# Shaping an antibody interface on ribosomal protein eL31

The target was eL31, a protein of the large ribosomal subunit, here from Archaea. Its binding site spanned helices rich in charged residues, neighboring strands and a loop. The binder was an antibody Fv. Every structure and outcome below was predicted by computation, and none came from a measurement.

Target sequence: MSGEVLERLYVIPLRDAYEASRTRRAKKAINIIKKFAQRHMKGEDIRISEGVNHAIWSRGAEKPPRRITVVIRKDESGTIWVMLPTEAERKKS

Starting binder: VH: EVQLQQFGAELVKPGASVKISCKASGYTSTSYYIDWVKQSHGKSLEWIGDILTSDGDTVYNQKFKGKATLTVDKSSSTAYMELRSLTSEDTAIYYCARFRIYKPDHWGQGTSVTVSS VL: DIVMTQSPSSLSVSAGEKVTMSCKSSQSFVLNYKIPLVVAWYQQKPGQPPKLLISGSSERISGVPDRFTGSGSGTDFTLTISSVQAEDLAVYYCQNEVIDPYTFGAGTKLELK

This is the structural model for those sequences.
């Protein structure tokens, strides 16, 4: 039914987001994360965790972090989850 | 076509300063990072730091704080690096470059700085 | 700072041969989060600036011939050229891509016999 579970730790550089207009940088950073996950996990259904979203937006729209460390997990249904390492650890046990 | 233009060579005396330029062309955006990289004879490449052209925000390799100062002139699309208190250890080729995730990089041709008495 | 150690310092091979060069890091994790190291590989031909070949240890940059392959994890990374061409004469550098300072190895020089 579902495919195999795939899970990997990545560091995603987000500096390219700063090429967008100031008020759209955080949104661009989210889009960079989604495209990265699509490329590396070969899927279309990308879900960004609340922790990752907060990390991107916590300093406002103009100041996303220059990079982010995430766990990307493709579950048995083919859904690709992007989450903080701490979120990924809590869900394993 | 995106190009980063650097010029020539600089011969300078110890203790002096030099300011080298990196002119960008072929960009439609005014907001991007320019990185600076040192390559000395007998040593590998060293990342010096980067600057965001829209904001002037910089990040430096700690080794080069106090040695290098990065600035930008938005009206001329030119980034600058000033090296102060020059010594023989500063003799190198200095590149400006632009890097984007999983895309081809672009480099200037380099400026050769020679520090001699 | 993460030290990147490349070996050998030079290689001399015939055209068409397979070459493999090594890049070893002084540590396999960075920061308190135990993030795995990943590396970039650059080619620098005489008189030219460097050119990015591989990012993320194994991701070939657009326009780079498929004879160039990056691999490895932990502390051990390799660049392989499956069939060396004359235009591949260069010095090859690896680079820590994870955390500043983004340190480079000393390079491996590839020569043709």
């Amino acid at each position: 039914m579902s495919g195999e579970v795939l899970e990997r730790l990545y560091v995603i550089p987000l500096r390219d987001a700063y090429e967008a207009s100031r008020t759209r940088r955080a949104k661009k950073a989210i889009n960079i994360i989604k495209k990265f996950a699509q490329r590396h996990m070969k899927g279309e259904d990308i879900r960004i965790s609340e922790g990752v979203n907060h990390a991107i937006w916590s300093r406002g729209a103009e100041k996303p972090p220059r990079r982010i460390t995430v766990v990307i997990r493709k579950d048995e249904s083919g859904t690709i989850w992007v989450m903080l390492p701490t979120e990924a650890e809590r869900k394993k046990s | 076509e995106v190009q980063l233009q650097q010029f020539g060579a600089e011969l300078v005396k110890p203790g002096a300063s030099v300011k080298i330029s990196c002119k960008a062309s072929g960009y439609t955006s005014t907001s991007y990072y320019i990185d600076w990289v040192k390559q000395s004879h007998g040593k590998s490449l060293e990342w010096i730091g980067d600057i965001l052209t829209s904001d002037g925000d910089t990040v430096y390799n700690q080794k080069f704080k106090g040695k290098a100062t990065l600035t930008v002139d938005k009206s001329s699309s030119t980034a600058y690096m000033e090296l102060r208190s020059l010594t023989s250890e500063d003799t190198a080729i200095y590149y400006c470059a632009r890097f984007r995730i999983y895309k081809p990089d672009h480099w200037g041709q380099g400026t050769s700085v020679t520090v001699s008495s | 700072d993460i030290v990147m150690t490349q070996s050998p310092s030079s290689l001399s091979v015939s055209a068409g041969e397979k070459v493999t060069m090594s890049c070893k890091s002084s540590q396999s994790f960075v920061l308190n989060y135990k993030i795995p190291l990943v590396v970039a590989w650059y080619q620098q031909k005489p008189g030219q600036p460097p050119k990015l070949l591989i990012s993320g240890s194994s991701e070939r940059i657009s326009g780079v011939p498929d004879r160039f392959t990056g691999s490895g994890s932990g502390t051990d990374f390799t660049l392989t050229i499956s069939s060396v061409q004359a235009e591949d004469l260069a010095v090859y550098y690896c680079q820590n891509e994870v955390i500043d300072p983004y340190t480079f190895g000393a390079g491996t020089k590839l020569e043709l016999k």

Binder residues carry H: or L: for the heavy or light chain, and target residues have no prefix. Numbering is sequential along each chain. Each trial made one substitution in the template, the best design up to that point.

## Charged and polar contacts on the helices

The first trial put valine in place of H:Arg100, which packed against Asp16 and Glu19 and formed a salt bridge with the latter. The variant was predicted to bind far less tightly than the template. Valine only grazed those residues, and L:Ile35 lost its contact with Val11, although L:Tyr102 gained packing on Arg67. A short, neutral side chain probably offered this acidic patch too little.

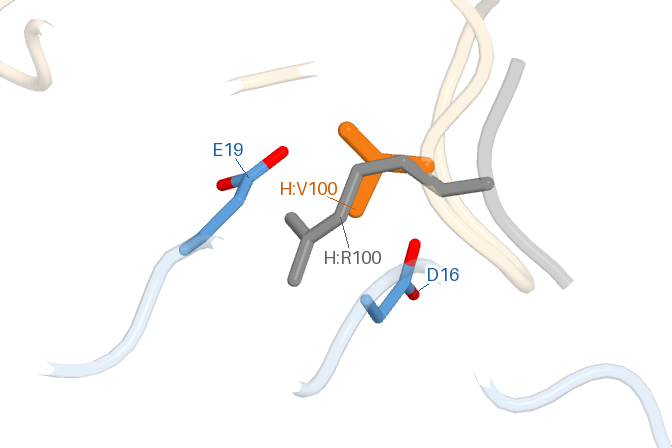
Valine in place of H:Arg100 beside Asp16 and Glu19, with the old side chain gray, the new one orange and target residues blue. In every panel, a dashed line is a polar contact in that particular model; some don't hold up in repeat predictions, and the text doesn't count them.

Next came glutamate in place of H:Asp35, a salt-bridge partner of Arg15. The result was a much looser binder in the model, with no reliable placement on the target. The charge was unchanged, so the extra methylene may have spoiled a closely spaced pairing or crowded the antibody itself.

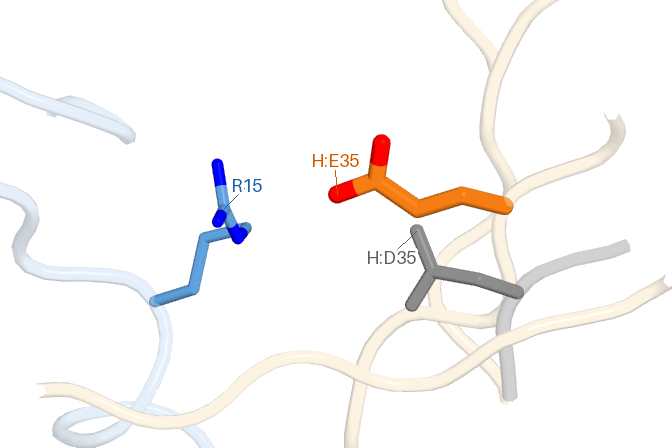
Glutamate in place of H:Asp35, shown with Arg15.

Lysine in place of H:Tyr102 removed a ring that lay against Arg39 and hydrogen-bonded to His40. This sharply reduced predicted binding, and the complex could not be modelled with confidence. Losing the ring while bringing a positive charge toward Arg39 was a plausible cause.

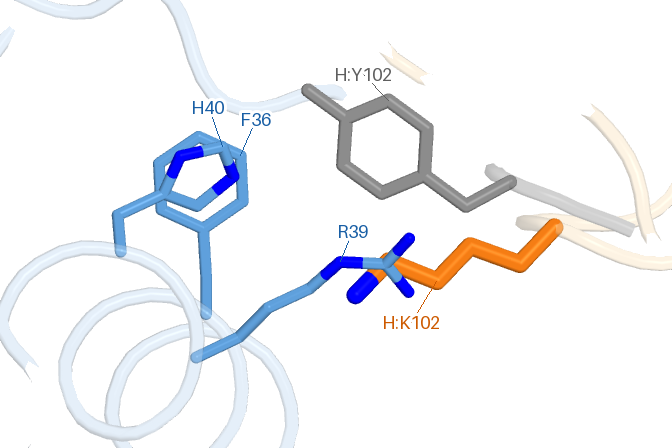
Lysine in place of H:Tyr102, overlaid on the template's pose with Phe36, Arg39 and His40.

## Around Arg67 and Tyr18

Glutamine in place of L:Ile99 altered a residue that only brushed Arg67. The computed change in binding was essentially nil, and the template stayed. Glutamine made no lasting contact with the target, but there had apparently been little to lose.

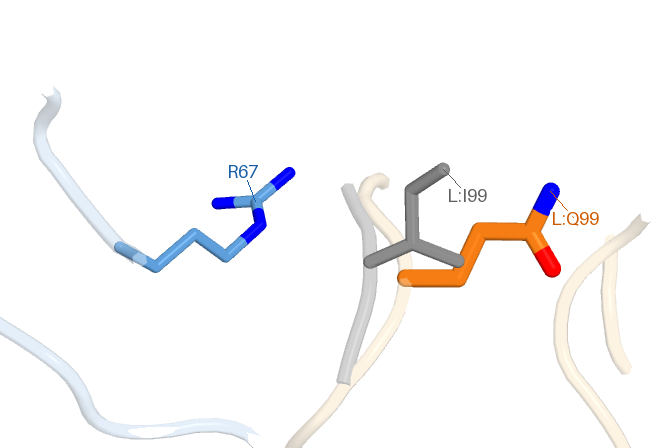
Glutamine in place of L:Ile99, shown with Arg67.

The following trial tested methionine in place of H:Tyr33, which packed on Arg15 and Tyr18 and hydrogen-bonded to Arg66. The variant was expected to bind much more weakly than the template. No dependable pose emerged. Methionine is sizeable but flexible, and perhaps could not supply the flat surface that tyrosine presented to an arginine and another ring.

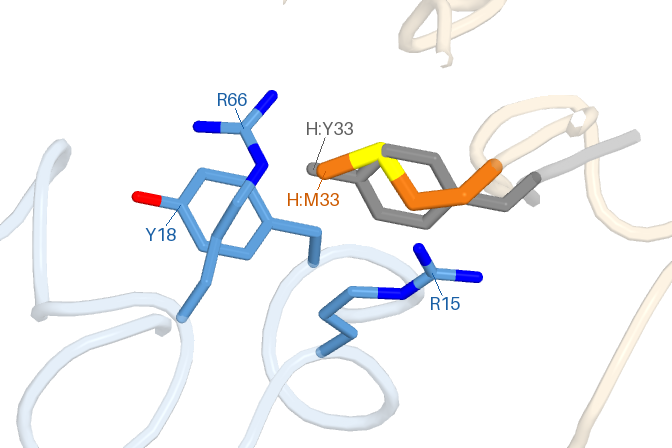
Methionine in place of H:Tyr33, with Arg15, Tyr18 and Arg66.

Phenylalanine in place of H:Arg100 revisited the residue that lay along Asp16 and paired with Glu19. Modelling suggested a far weaker hold on the target and left the binder's position uncertain. With both a small and a large hydrophobic replacement faring badly, arginine's charge and polar reach seemed more important than bulk.

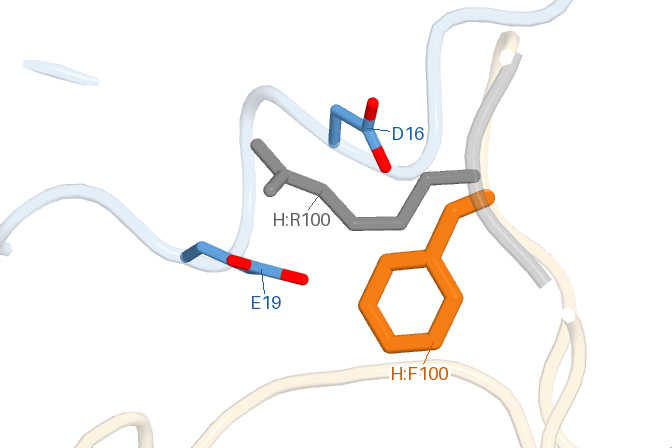
Phenylalanine in place of H:Arg100, with Asp16 and Glu19.

Threonine in place of H:Leu52 changed another side chain resting on Tyr18. This too gave a much looser predicted binder. Threonine still packed on Tyr18, but the pose shifted, and Glu19 lost both its packing with H:Tyr32 and its salt bridge with H:Arg100. Leucine's longer, nonpolar side chain may have held the antibody at the spacing those contacts needed.

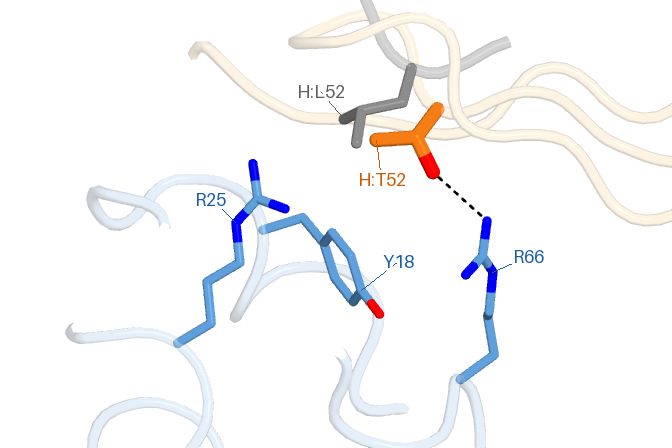
Threonine in place of H:Leu52, with Tyr18, Arg25 and Arg66.

## The Pro13 patch and its surroundings

Phenylalanine in place of H:Ile101 enlarged a residue that packed on Pro13 and hydrogen-bonded through its backbone to Asp16. The substitution improved predicted binding, and this design became the template. The ring kept those contacts and also reached the target's Phe36, probably filling a hydrophobic patch more completely.

The light chain gained packing too, with L:Pro36 on Tyr10, L:Val38 on Phe36 and L:Val98 on Pro13. These gains apparently outweighed the loss of H:Tyr32 packing on Glu19, H:Arg100 packing on Asp16 and the hydrogen bond from H:Tyr33 to Arg66.

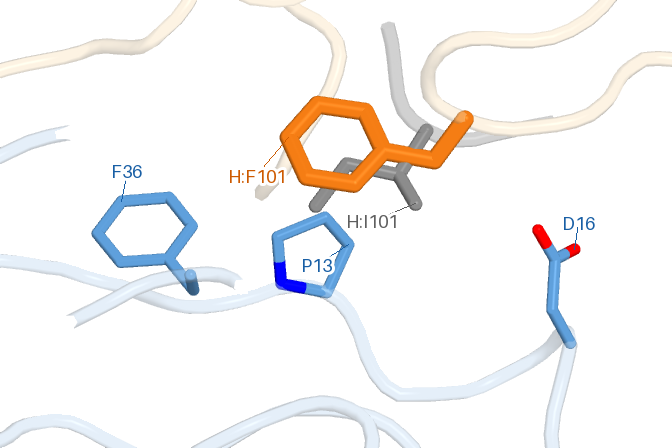
Phenylalanine in place of H:Ile101, with the target's Pro13, Asp16 and Phe36.

Glutamate in place of H:Ser54 replaced a hydrogen-bond partner of Arg25. Computed binding was about level with the template, which was retained. Glutamate formed salt bridges with Arg22 and Arg25, but neighboring H:Asp55 lost its own bridge to Arg25, and L:Ile99 lost packing on Arg67. The new charge seemed largely to exchange one interaction for another.

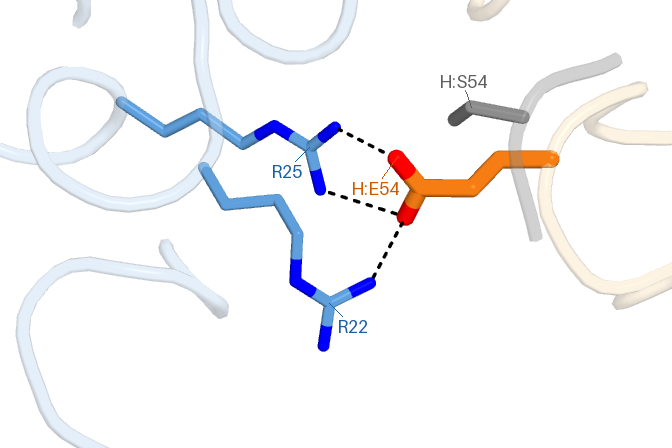
Glutamate in place of H:Ser54, with Arg22 and Arg25.

Isoleucine in place of L:Val30 added a carbon to a side chain that by then packed on Pro85. The variant was expected to bind about as well as the template and was not carried forward. Isoleucine held no consistent contact with the target, suggesting that the Pro85 contact contributed little.

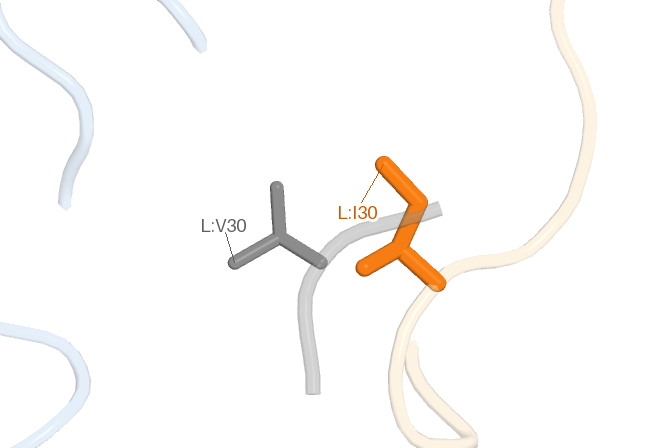
Isoleucine in place of L:Val30, with the template overlaid on the variant's pose and no target residue near enough to draw.

Serine in place of H:Tyr33 removed the ring that still packed on Arg15 and Tyr18. The model indicated far weaker binding. Serine scarcely reached Arg15. Although H:Leu52 and H:Asp57 picked up contacts with Arg66, the salt bridges from H:Asp55 to Arg25 and from L:Asp100 to Arg66 disappeared, as did the backbone hydrogen bond from H:Phe99 to Arg15. Serine retained a hydroxyl and methionine had retained bulk, so the ring was probably what both lacked.

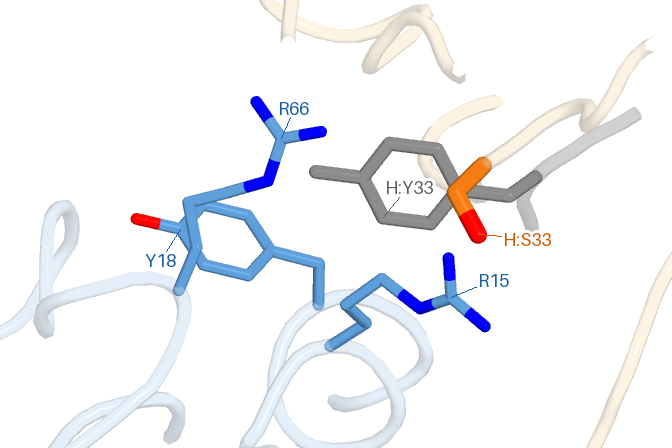
Serine in place of H:Tyr33, with Arg15, Tyr18 and Arg66.

Histidine in place of H:Tyr102 put a smaller ring where tyrosine packed on Arg39 and hydrogen-bonded to His40. This made a looser predicted binder, though the drop was milder than with lysine. Histidine packed on Arg39 and hydrogen-bonded to it, but the bond to His40 was gone. Together, the variants suggested that a ring helped here and that tyrosine's reach to His40 added more.

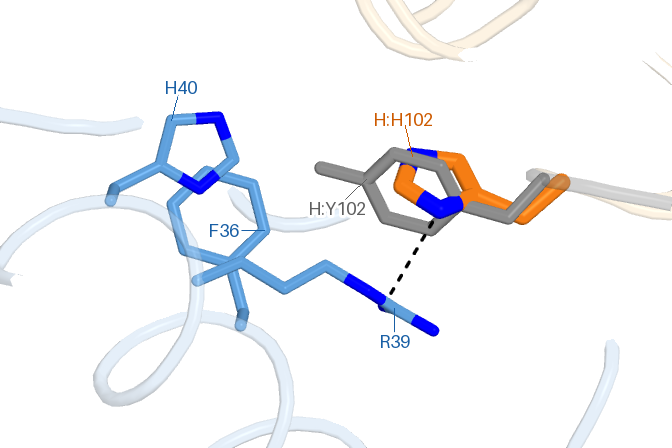
Histidine in place of H:Tyr102, with Phe36, Arg39 and His40.

## The strand around Leu9 and the nearby Arg15

Tyrosine in place of L:Pro36 changed a residue that packed on Leu9 and Tyr10. Predicted binding improved, and the variant became the template. Tyrosine packed on Arg8 and Tyr10, and its backbone hydrogen-bonded to the backbone of Leu9. Proline has no amide hydrogen and restricts the chain, so replacing it may have let the loop pair with the strand while the ring added surface.

Elsewhere, L:Leu31 gained packing on Glu89 and L:Val38 on Tyr10. The gain came despite the loss of the H:Asp55 bridge to Arg25, the H:Phe99 backbone bond to Arg15 and L:Ile99 packing on Arg67.

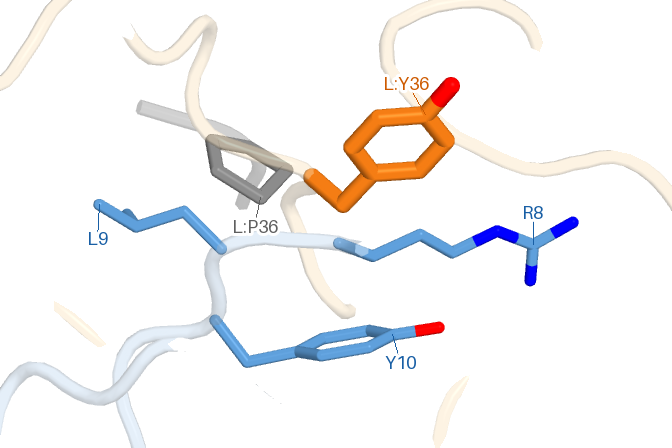
Tyrosine in place of L:Pro36, with Arg8, Leu9 and Tyr10.

Alanine in place of H:Phe99 trimmed a side chain that made only glancing contact with Arg15 and Asp16. Computed binding was essentially unchanged, so the template stood. Alanine hydrogen-bonded to Arg15 through its backbone, while H:Tyr32 regained packing on Glu19 and H:Arg100 on Asp16. This ring evidently offered the target little, or the recovered contacts made up for it.

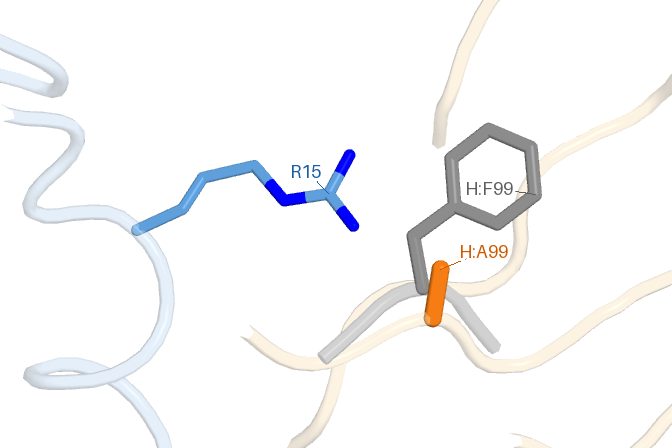
Alanine in place of H:Phe99, shown with Arg15.

Phenylalanine in place of L:Tyr36 removed the hydroxyl from the residue that packed on Arg8 and Tyr10 and paired with the Leu9 backbone. The variant was predicted to bind about as tightly as the template and was not adopted. All those contacts persisted, although L:Leu31 lost its packing on Glu89. The hydroxyl therefore appeared dispensable.

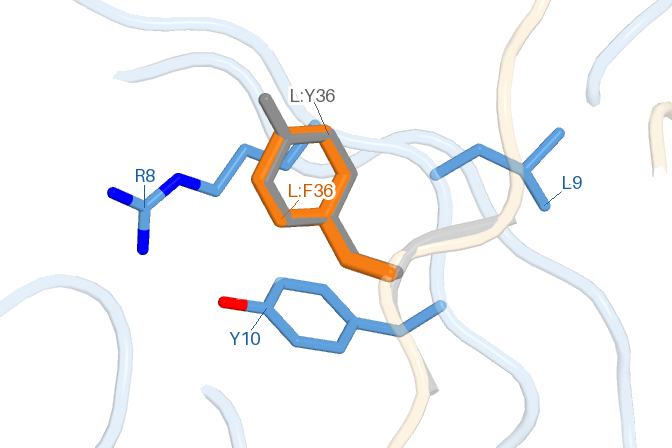
Phenylalanine in place of L:Tyr36, with Arg8, Leu9 and Tyr10.

## The whole interface

The best design carried phenylalanine in place of H:Ile101 and tyrosine in place of L:Pro36. It was predicted to bind far better than the starting antibody, with a confidently modelled interface.

Final binder: VH: EVQLQQFGAELVKPGASVKISCKASGYTSTSYYIDWVKQSHGKSLEWIGDILTSDGDTVYNQKFKGKATLTVDKSSSTAYMELRSLTSEDTAIYYCARFRFYKPDHWGQGTSVTVSS VL: DIVMTQSPSSLSVSAGEKVTMSCKSSQSFVLNYKIYLVVAWYQQKPGQPPKLLISGSSERISGVPDRFTGSGSGTDFTLTISSVQAEDLAVYYCQNEVIDPYTFGAGTKLELK

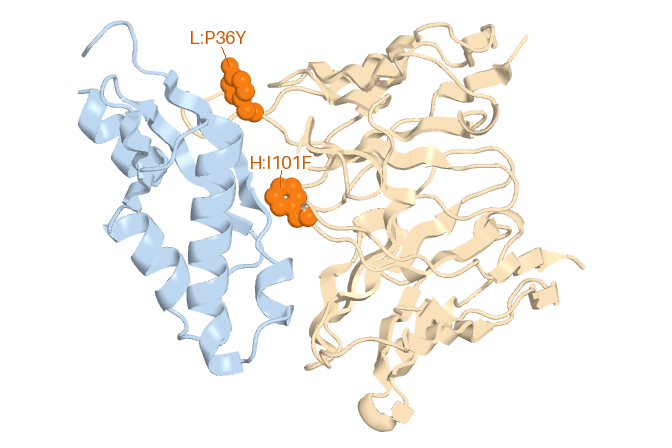
The final complex, with the target pale blue, the binder pale orange and the substituted side chains as orange spheres.

On the helices, the predictions favored matched charges and well-fitted packing. That meant arginine at H:100 for Glu19, the short aspartate at H:35 for Arg15, tyrosine at H:33 against Arg15 and Tyr18, leucine at H:52 on Tyr18, and tyrosine at H:102 for Arg39 and His40. H:Asp50, H:Arg98 and L:Asp100 also formed salt bridges in the final model, but were never varied.

The predicted gains came from aromatic residues. Phenylalanine at H:101 spanned the target's Pro13 and Phe36, while tyrosine or phenylalanine at L:36 lay against Arg8 and Tyr10 with its backbone bonded to Leu9. The substitutions tried at H:54, H:99, L:30 and L:99 made little difference.

The predictions argued against hydrophobic replacements for H:Arg100, a longer acid at H:35, threonine at H:52, and giving up either tyrosine at H:33 or H:102, especially for a side chain without a ring. Overall, they favored keeping the charged contacts intact and adding aromatic surface where the target had room for it.